Antibody Fv design against the histidine-containing protein TRANSFERASE.6A

This site on the histidine-containing protein TRANSFERASE.6A asks an antibody to cover polar helical residues, an exposed hydrophobic stretch and a charged tail at once, without stranding polar groups as water is displaced. All structures and binding outcomes here are predictions drawn from a modelled interface score, not measurements.

Target sequence: MKIFRKCDNMIMINLDCLETASKLVSMCEKYKDQMDMDVIYGRYVIDACSILAVTSLVGNIVKIQANCNDNSSLQSLKNDIISIGGWVPIQFKKE

Starting Fv: VH: QVQLKESGPGLVAPSQSLSITCTVSGFSLTDKDINWVRQPPGKGLEWLGMISSSGSTTYNSALKSRLSISKDNSKSQVFLKMNSLHTDDTARYYCARSEDQFLLYWGQGTTLTVSS VL: DIQMTQSPASLSASVGETVTITCRASGNVSIYVAWYQQKQGKSPQLLVYYITLLLDGVPSRFSGSGSGTQYSLKINSLQPEDFGSYYCQHSDNYRITFGGGTKLEIK

In silico complex, binder last:
């Protein structure tokens, strides 16, 4: 089990159908040599490049977490995920 | 509670260097990005740069040659250094924690005056 | 770098009026548009993020809108506590650009 630090490189998407899940996997595949990417749903942490695992989460809002020291690569991934559709803005909560 | 507080020298002579410290509490610097913003008296906001949770930095391109941002995660401190100060660098300097590139938490700011 | 041109620079209005502040980007921007309020002698405070979302505690009389290169902050039924300065923000690749600001004075 990986232990992940809390960071600002999370983005949320509604996996409303198989096409959305397939597009997400395809977009993440483009970055697999640059960064580790996980899909997080509750306690589940799965490889964002695993089509079988990601499609099993269809019907849910999920988080994508990437860990990369290159801000340009992170922003490019975020832009690609937003372009898929179903992007869910994070509602900020003040403490 | 999330808090940020800036501390600096207050008054510095031209051509000298500035060092301002942002001390944070209520969160870890390994989890969040910290940005620096300044505001000259009576003028608007100017973003100076940021240091990410992983320690990578990005700077305002117009000021890049004079700026350095670093941090000490164990001390919960972020440092802004600026060289070759001019009177135009007189401003209130803020540190701010971003959430997805939006500046949600701000310090109260500290005033720097650059004067002979 | 994308520049943000904010207008007007100064605005005088009466309580109860509706005002609109505009920012134009020098190129297309994505979802990373925000608006900040700064009251005299205080730090800036985030009002609107992701173009249209209000931060918790911000009155519903504030609204953000826009797409492409043109973005607006609208304040309906202006209240005395709305006096202050307003700044738009865009970010691209973790670089933040502020508009020049709008000073809102209540008549």
């Amino acid at each position: 089990m990986k232990i992940f630090r809390k960071c600002d490189n999370m983005i949320m998407i509604n996996l409303d159908c198989l096409e959305t899940a397939s597009k997400l996997v395809s977009m993440c595949e483009k970055y697999k040599d640059q960064m580790d990417m996980d899909v997080i749903y509750g306690r589940y942490v799965i490889d964002a490049c695993s089509i079988l695992a990601v499609t099993s989460l269809v019907g849910n809002i999920v988080k994508i977490q990437a860990n990369c020291n290159d801000n340009s690569s992170l922003q490019s991934l975020k832009n690609d995920i937003i372009s898929i559709g179903g992007w869910v803005p994070i509602q900020f909560k003040k403490e | 509670q999330v808090q940020l507080k800036e501390s600096g020298p207050g008054l510095v002579a031209p051509s000298q260097s500035l060092s301002i410290t942002c001390t944070v509490s209520g969160f870890s610097l390994t989890d969040k990005d910290i940005n620096w913003v300044r505001q000259p008296p009576g003028k608007g906001l100017e973003w100076l740069g940021m240091i990410s949770s992983s320690g990578s930095t990005t700077y305002n391109s117009a000021l890049k040659s004079r700026l350095s941002i670093s941090k000490d995660n164990s001390k919960s401190q972020v440092f802004l250094k600026m060289n070759s100060l001019h009177t135009d660098d007189t401003a209130r300097y803020y540190c701010a924690r971003s959430e997805d590139q939006f500046l949600l938490y701000w310090g109260q700011g500290t005033t720097l005056t650059v004067s002979s | 770098d994308i520049q943000m041109t904010q207008s007007p620079a100064s605005l005088s209005a009466s309580v109860g009026e509706t005002v609109t502040i505009t920012c134009r980007a020098s190129g297309n921007v994505s979802i990373y548009v925000a608006w900040y309020q700064q009251k005299q002698g205080k730090s800036p405070q985030l009002l609107v993020y992701y173009i249209t979302l209000l931060l918790d505690g911000v009155p519903s009389r504030f609204s953000g809108s826009g797409s492409g290169t043109q973005y607006s902050l609208k304040i309906n039924s202006l209240q005395p506590e709305d006096f202050g300065s307003y700044y738009c923000q865009h970010s691209d690749n973790y670089r933040i650009t502020f508009g020049g600001g709008t000073k809102l004075e209540i008549k």

Numbering is sequential along each chain. Binder residues are marked HC (heavy chain) or LC (light chain), and unmarked residues belong to the target. The starting design is the first lead, and each mutant is built on and compared with the current lead.

HC K32F/Q101A replaces a CDR-H1 lysine that grazes D8 and a CDR-H3 glutamine that hydrogen-bonds to Q75. Computed binding goes down. Neither new residue holds a contact, and LC N93 loses a hydrogen bond to S72. Lost polar pairing is a plausible cause, though the edits cannot be separated.

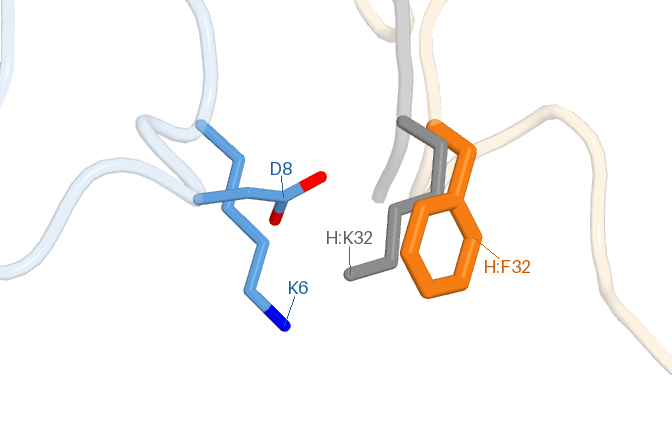
HC K32F near K6 and D8, with the old side chain gray, the new one orange and target residues blue. In every panel, a dashed line is a polar contact in that particular model; the discussion ignores those that don't recur across predictions.

HC F102I/LC Y49S changes two aromatics resting against F92, of which the framework tyrosine also hydrogen-bonds to Q91 and the F92 backbone. The modelled interface deteriorates. Both replacements still touch F92, but the tyrosine's bonds vanish, and new contacts from nearby CDR-L2 residues apparently fail to make up for the smaller side chains.

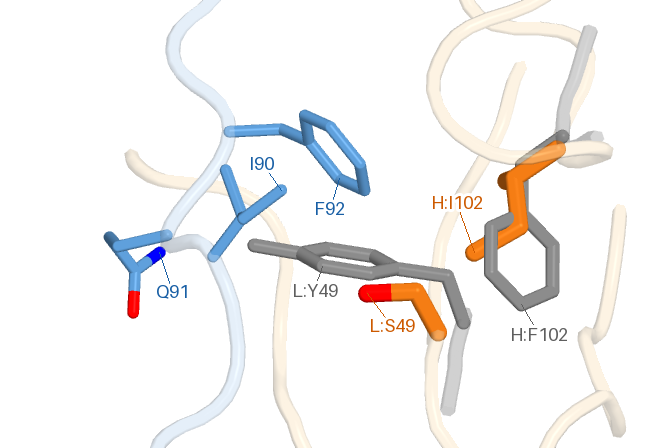
LC Y49S and HC F102I with I90, Q91 and F92.

HC S56A/F102K alters a CDR-H2 serine at the fringe of N69 and N71, along with that same phenylalanine on F92. This mutant is inferior by the score. The alanine makes no lasting contact, while the lysine lies against F92, where a flexible, charged chain may be a poor substitute for a ring.

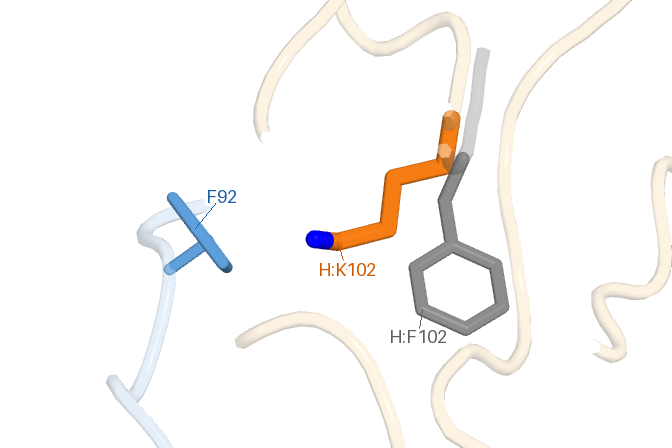
HC F102K beside F92.

In CDR-L3, LC N93Q/Y94L replaces an asparagine hydrogen-bonded to the side chain and backbone of S72, and a tyrosine that lies against N71 and bonds to K78. Computed binding goes down sharply. The mutant cannot be placed reliably on the target, so its contacts are unknown. One or both original residues may help seat the antibody on the helix.

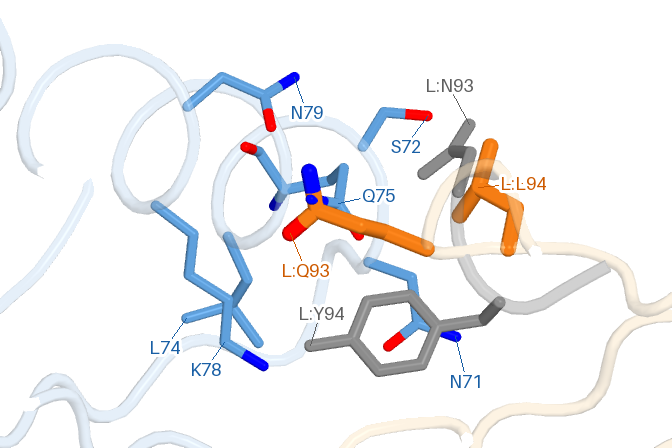
LC N93Q/Y94L laid onto the earlier design's pose, near N71, S72, Q75 and K78.

HC D100N/LC L54I swaps a CDR-H3 aspartate salt-bridged to K78 and a CDR-L2 leucine that brushes Q91. The modelled interface deteriorates. The asparagine touches F92 instead, the isoleucine has no stable partner, and LC N93 loses its bond to the S72 backbone. Since the leucine did little, the missing salt bridge is the likelier cause.

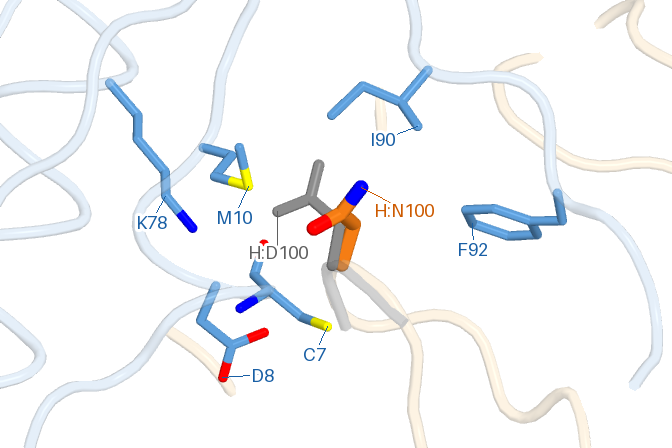
HC D100N with D8, K78, I90 and F92.

LC D56W replaces a CDR-L2 aspartate that only skims Q91 and F92. Computed binding goes up, and this becomes the current lead. The tryptophan spreads across F92, K93 and K94, and LC L55 joins in on F92, although HC Y105 leaves K94. The broad indole probably suits both the target's ring and the aliphatic stems of its lysines.

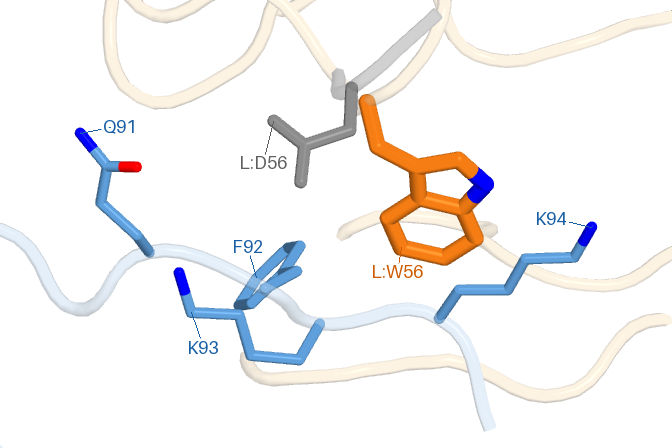
LC D56W with Q91, F92, K93 and K94.

HC L104K changes a CDR-H3 leucine that now sits against F92. The score is essentially level, and the edit is not kept. The lysine retains that contact and adds a hydrogen bond to the K93 backbone and a salt bridge to E95. The cost of desolvating these groups may cancel the gain.

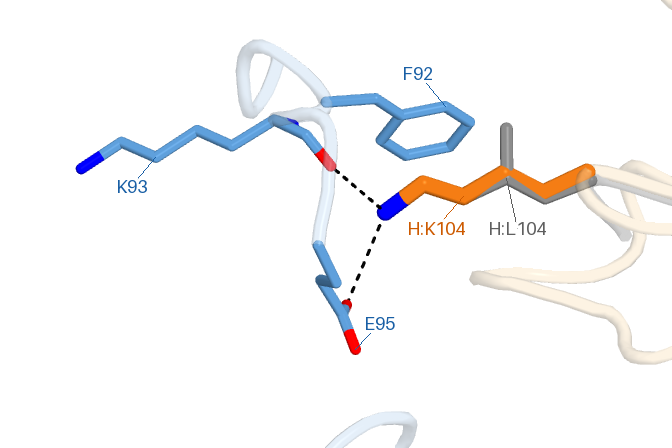
HC L104K with F92, K93 and E95.

LC Y32W enlarges a CDR-L1 tyrosine that lies against Q75 and hydrogen-bonds to it. Computed binding holds steady, so the tyrosine stays. The tryptophan instead meets K78 and I82 and bonds to N79, while LC N93 trades a bond to S72 for one to Q75. This looks like an even exchange.

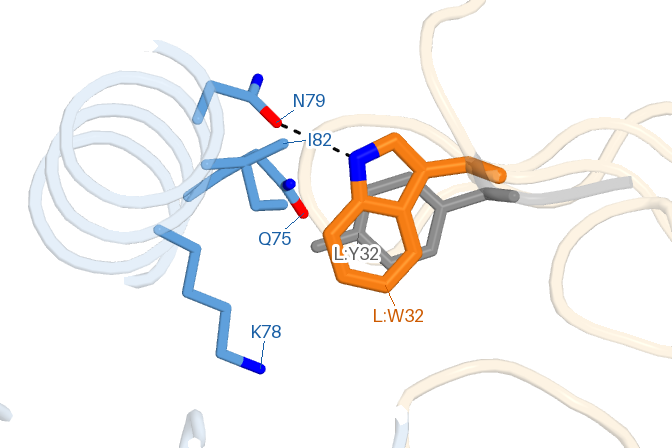
LC Y32W with Q75, K78, N79 and I82.

HC S54N/S56E changes two CDR-H2 serines, the first touching R5 and the second just reaching N69 and N71. The modelled interface improves, and both edits enter the current lead. The asparagine bonds to the N69 backbone, the glutamate contacts N71 and bonds to its backbone, and HC S52 also bonds to N71. Together, the longer polar side chains seem to outweigh the glutamate's closeness to acidic D70 and the loss of LC Y94's bond to K78.

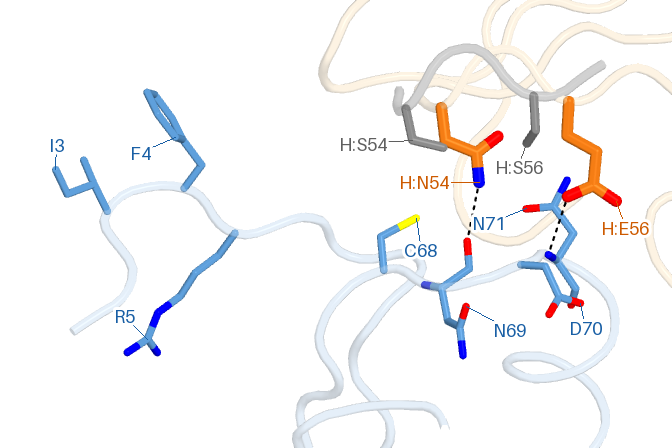
HC S54N/S56E with R5, N69, D70 and N71.

Next door, HC S53R replaces a serine in marginal contact with K6. The mutant is inferior by the score. The arginine forms a salt bridge with D8, but HC S52 loses its bond to N71 and LC N93 no longer rests against S72. Fitting the long side chain may disturb more than the ion pair repays.

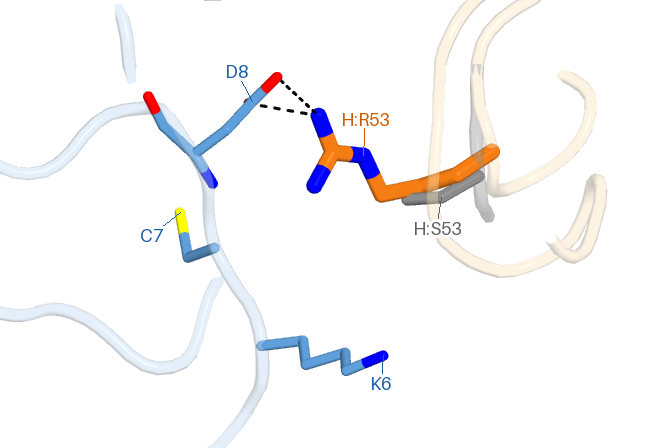
HC S53R with K6, C7 and D8.

HC F102I/LC Y94V puts branched aliphatics in place of the rings on F92 and N71, respectively. The modelled interface deteriorates severely. The isoleucine still meets F92, but the valine hardly reaches N71, and LC N93 loses contacts with S72. Both mutants lacking LC Y94 fall steeply, which suggests that its ring supports this part of the interface, though neither tests it alone.

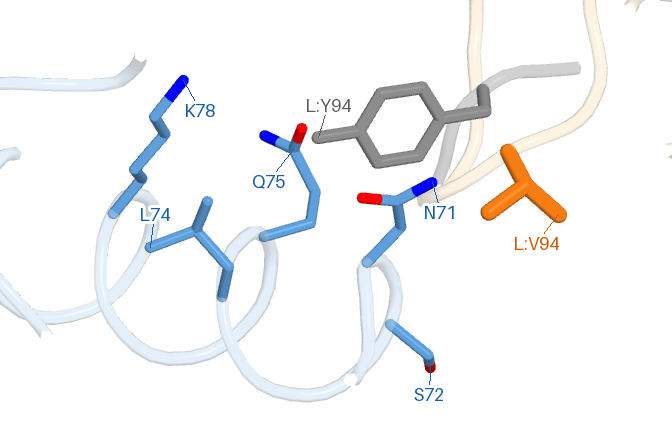
LC Y94V with N71, S72, Q75 and K78.

HC N54H replaces the asparagine bonded to the N69 backbone. Computed binding is about unchanged, and the asparagine is retained. Histidine preserves that bond and adds packing against N69, while HC S52 loses its bond to N71. Either polar side chain appears able to do the job.

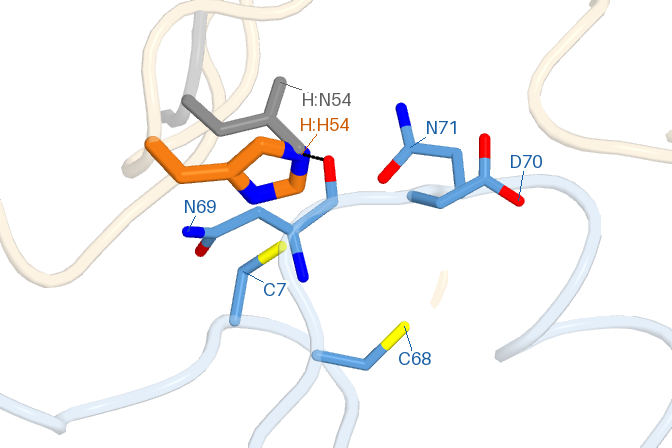
HC N54H with C68, N69, D70 and N71.

HC L104F/LC Y49M changes two residues lying against F92, the tyrosine also bonding to its backbone. Computed binding goes down. Both new side chains touch F92, but the hydrogen bond disappears, and HC F102 and LC L55 lose their contacts with that residue. The missing hydroxyl, crowding by the added ring, or both could be responsible.

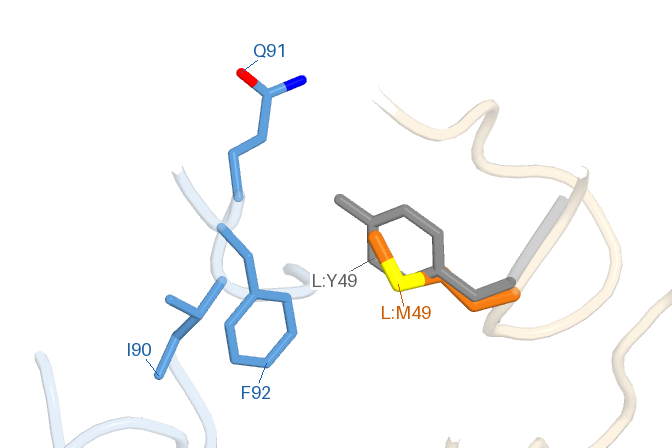
LC Y49M with I90, Q91 and F92.

HC D33N neutralizes a CDR-H1 aspartate close to the like-charged D8. The modelled interface is no better or worse, and the edit is left behind. The asparagine finds no regular partner, and HC E56 gains a bond to N71 as HC S52 loses one. Any repulsion from D8 was probably weak.

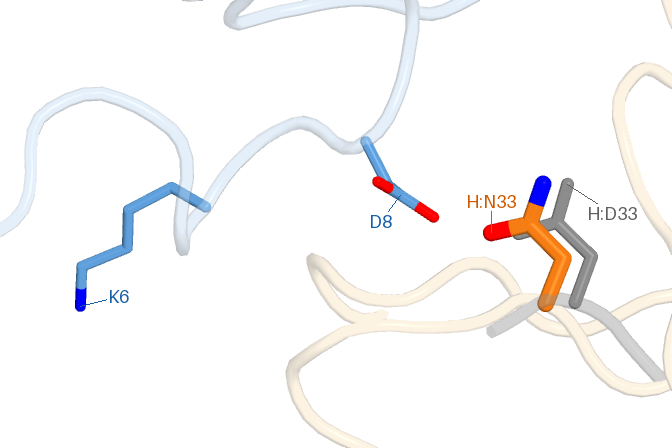
HC D33N near K6 and D8.

HC G55W/LC L53T replaces a CDR-H2 glycine with no persistent target contact and a CDR-L2 leucine resting on P89. The mutant is superior by the score and becomes the current lead. The tryptophan also makes no lasting contact, and the threonine only brushes P89 and Q91. However, LC Y49 gains a bond to the I90 backbone and LC Y50 now touches I90. The smaller threonine may let them settle closer, but neither edit's own contacts explain the gain.

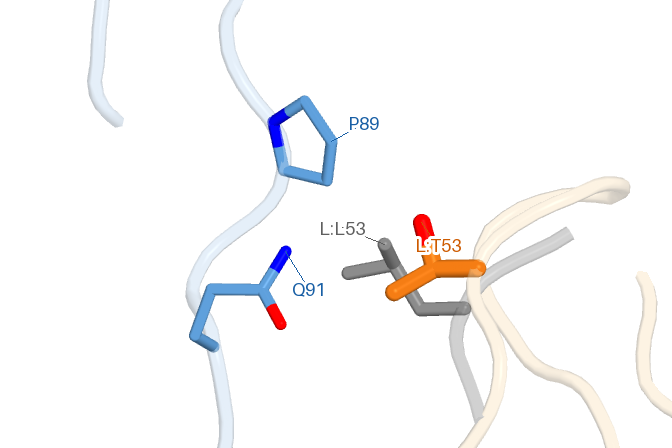
LC L53T with P89 and Q91.

That mutant is the best design overall, carrying HC S54N/G55W/S56E and LC L53T/D56W. It is far superior to the start by the score, and its interface is predicted with confidence.

Final Fv: VH: QVQLKESGPGLVAPSQSLSITCTVSGFSLTDKDINWVRQPPGKGLEWLGMISSNWETTYNSALKSRLSISKDNSKSQVFLKMNSLHTDDTARYYCARSEDQFLLYWGQGTTLTVSS VL: DIQMTQSPASLSASVGETVTITCRASGNVSIYVAWYQQKQGKSPQLLVYYITTLLWGVPSRFSGSGSGTQYSLKINSLQPEDFGSYYCQHSDNYRITFGGGTKLEIK

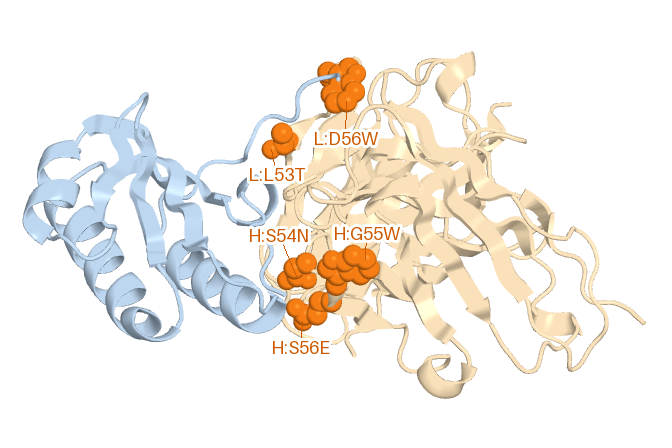
The whole final complex, with the target pale blue, the binder pale orange and side chains that differ from the start as orange spheres.

The predictions favor a binder that surrounds F92 with aromatic and hydrophobic side chains: phenylalanine at HC 102, tryptophan at LC 56 extending over K93 and K94, and tyrosine at LC 49 to reach the backbone. LC I31 and LC Y50 cover the adjoining patch from I82 and W87 to I90. On the helix, they favor keeping LC N93 at S72, LC Y94 at N71, HC Q101 at Q75 and the acidic HC D100 opposite K78, with tyrosine or tryptophan at LC 32. The backbone at N69 and N71 suits polar side chains with some reach, such as asparagine or histidine at HC 54 and glutamate at HC 56. Much of this evidence comes from paired edits, so individual roles remain inferences.

The predictions argue against stripping the rings around F92, against arginine at HC 53, and most strongly against aliphatic replacements for LC Y94. Adding salt bridges to D8 or E95, or removing the like charge beside D8, brings no computed benefit in these mutants.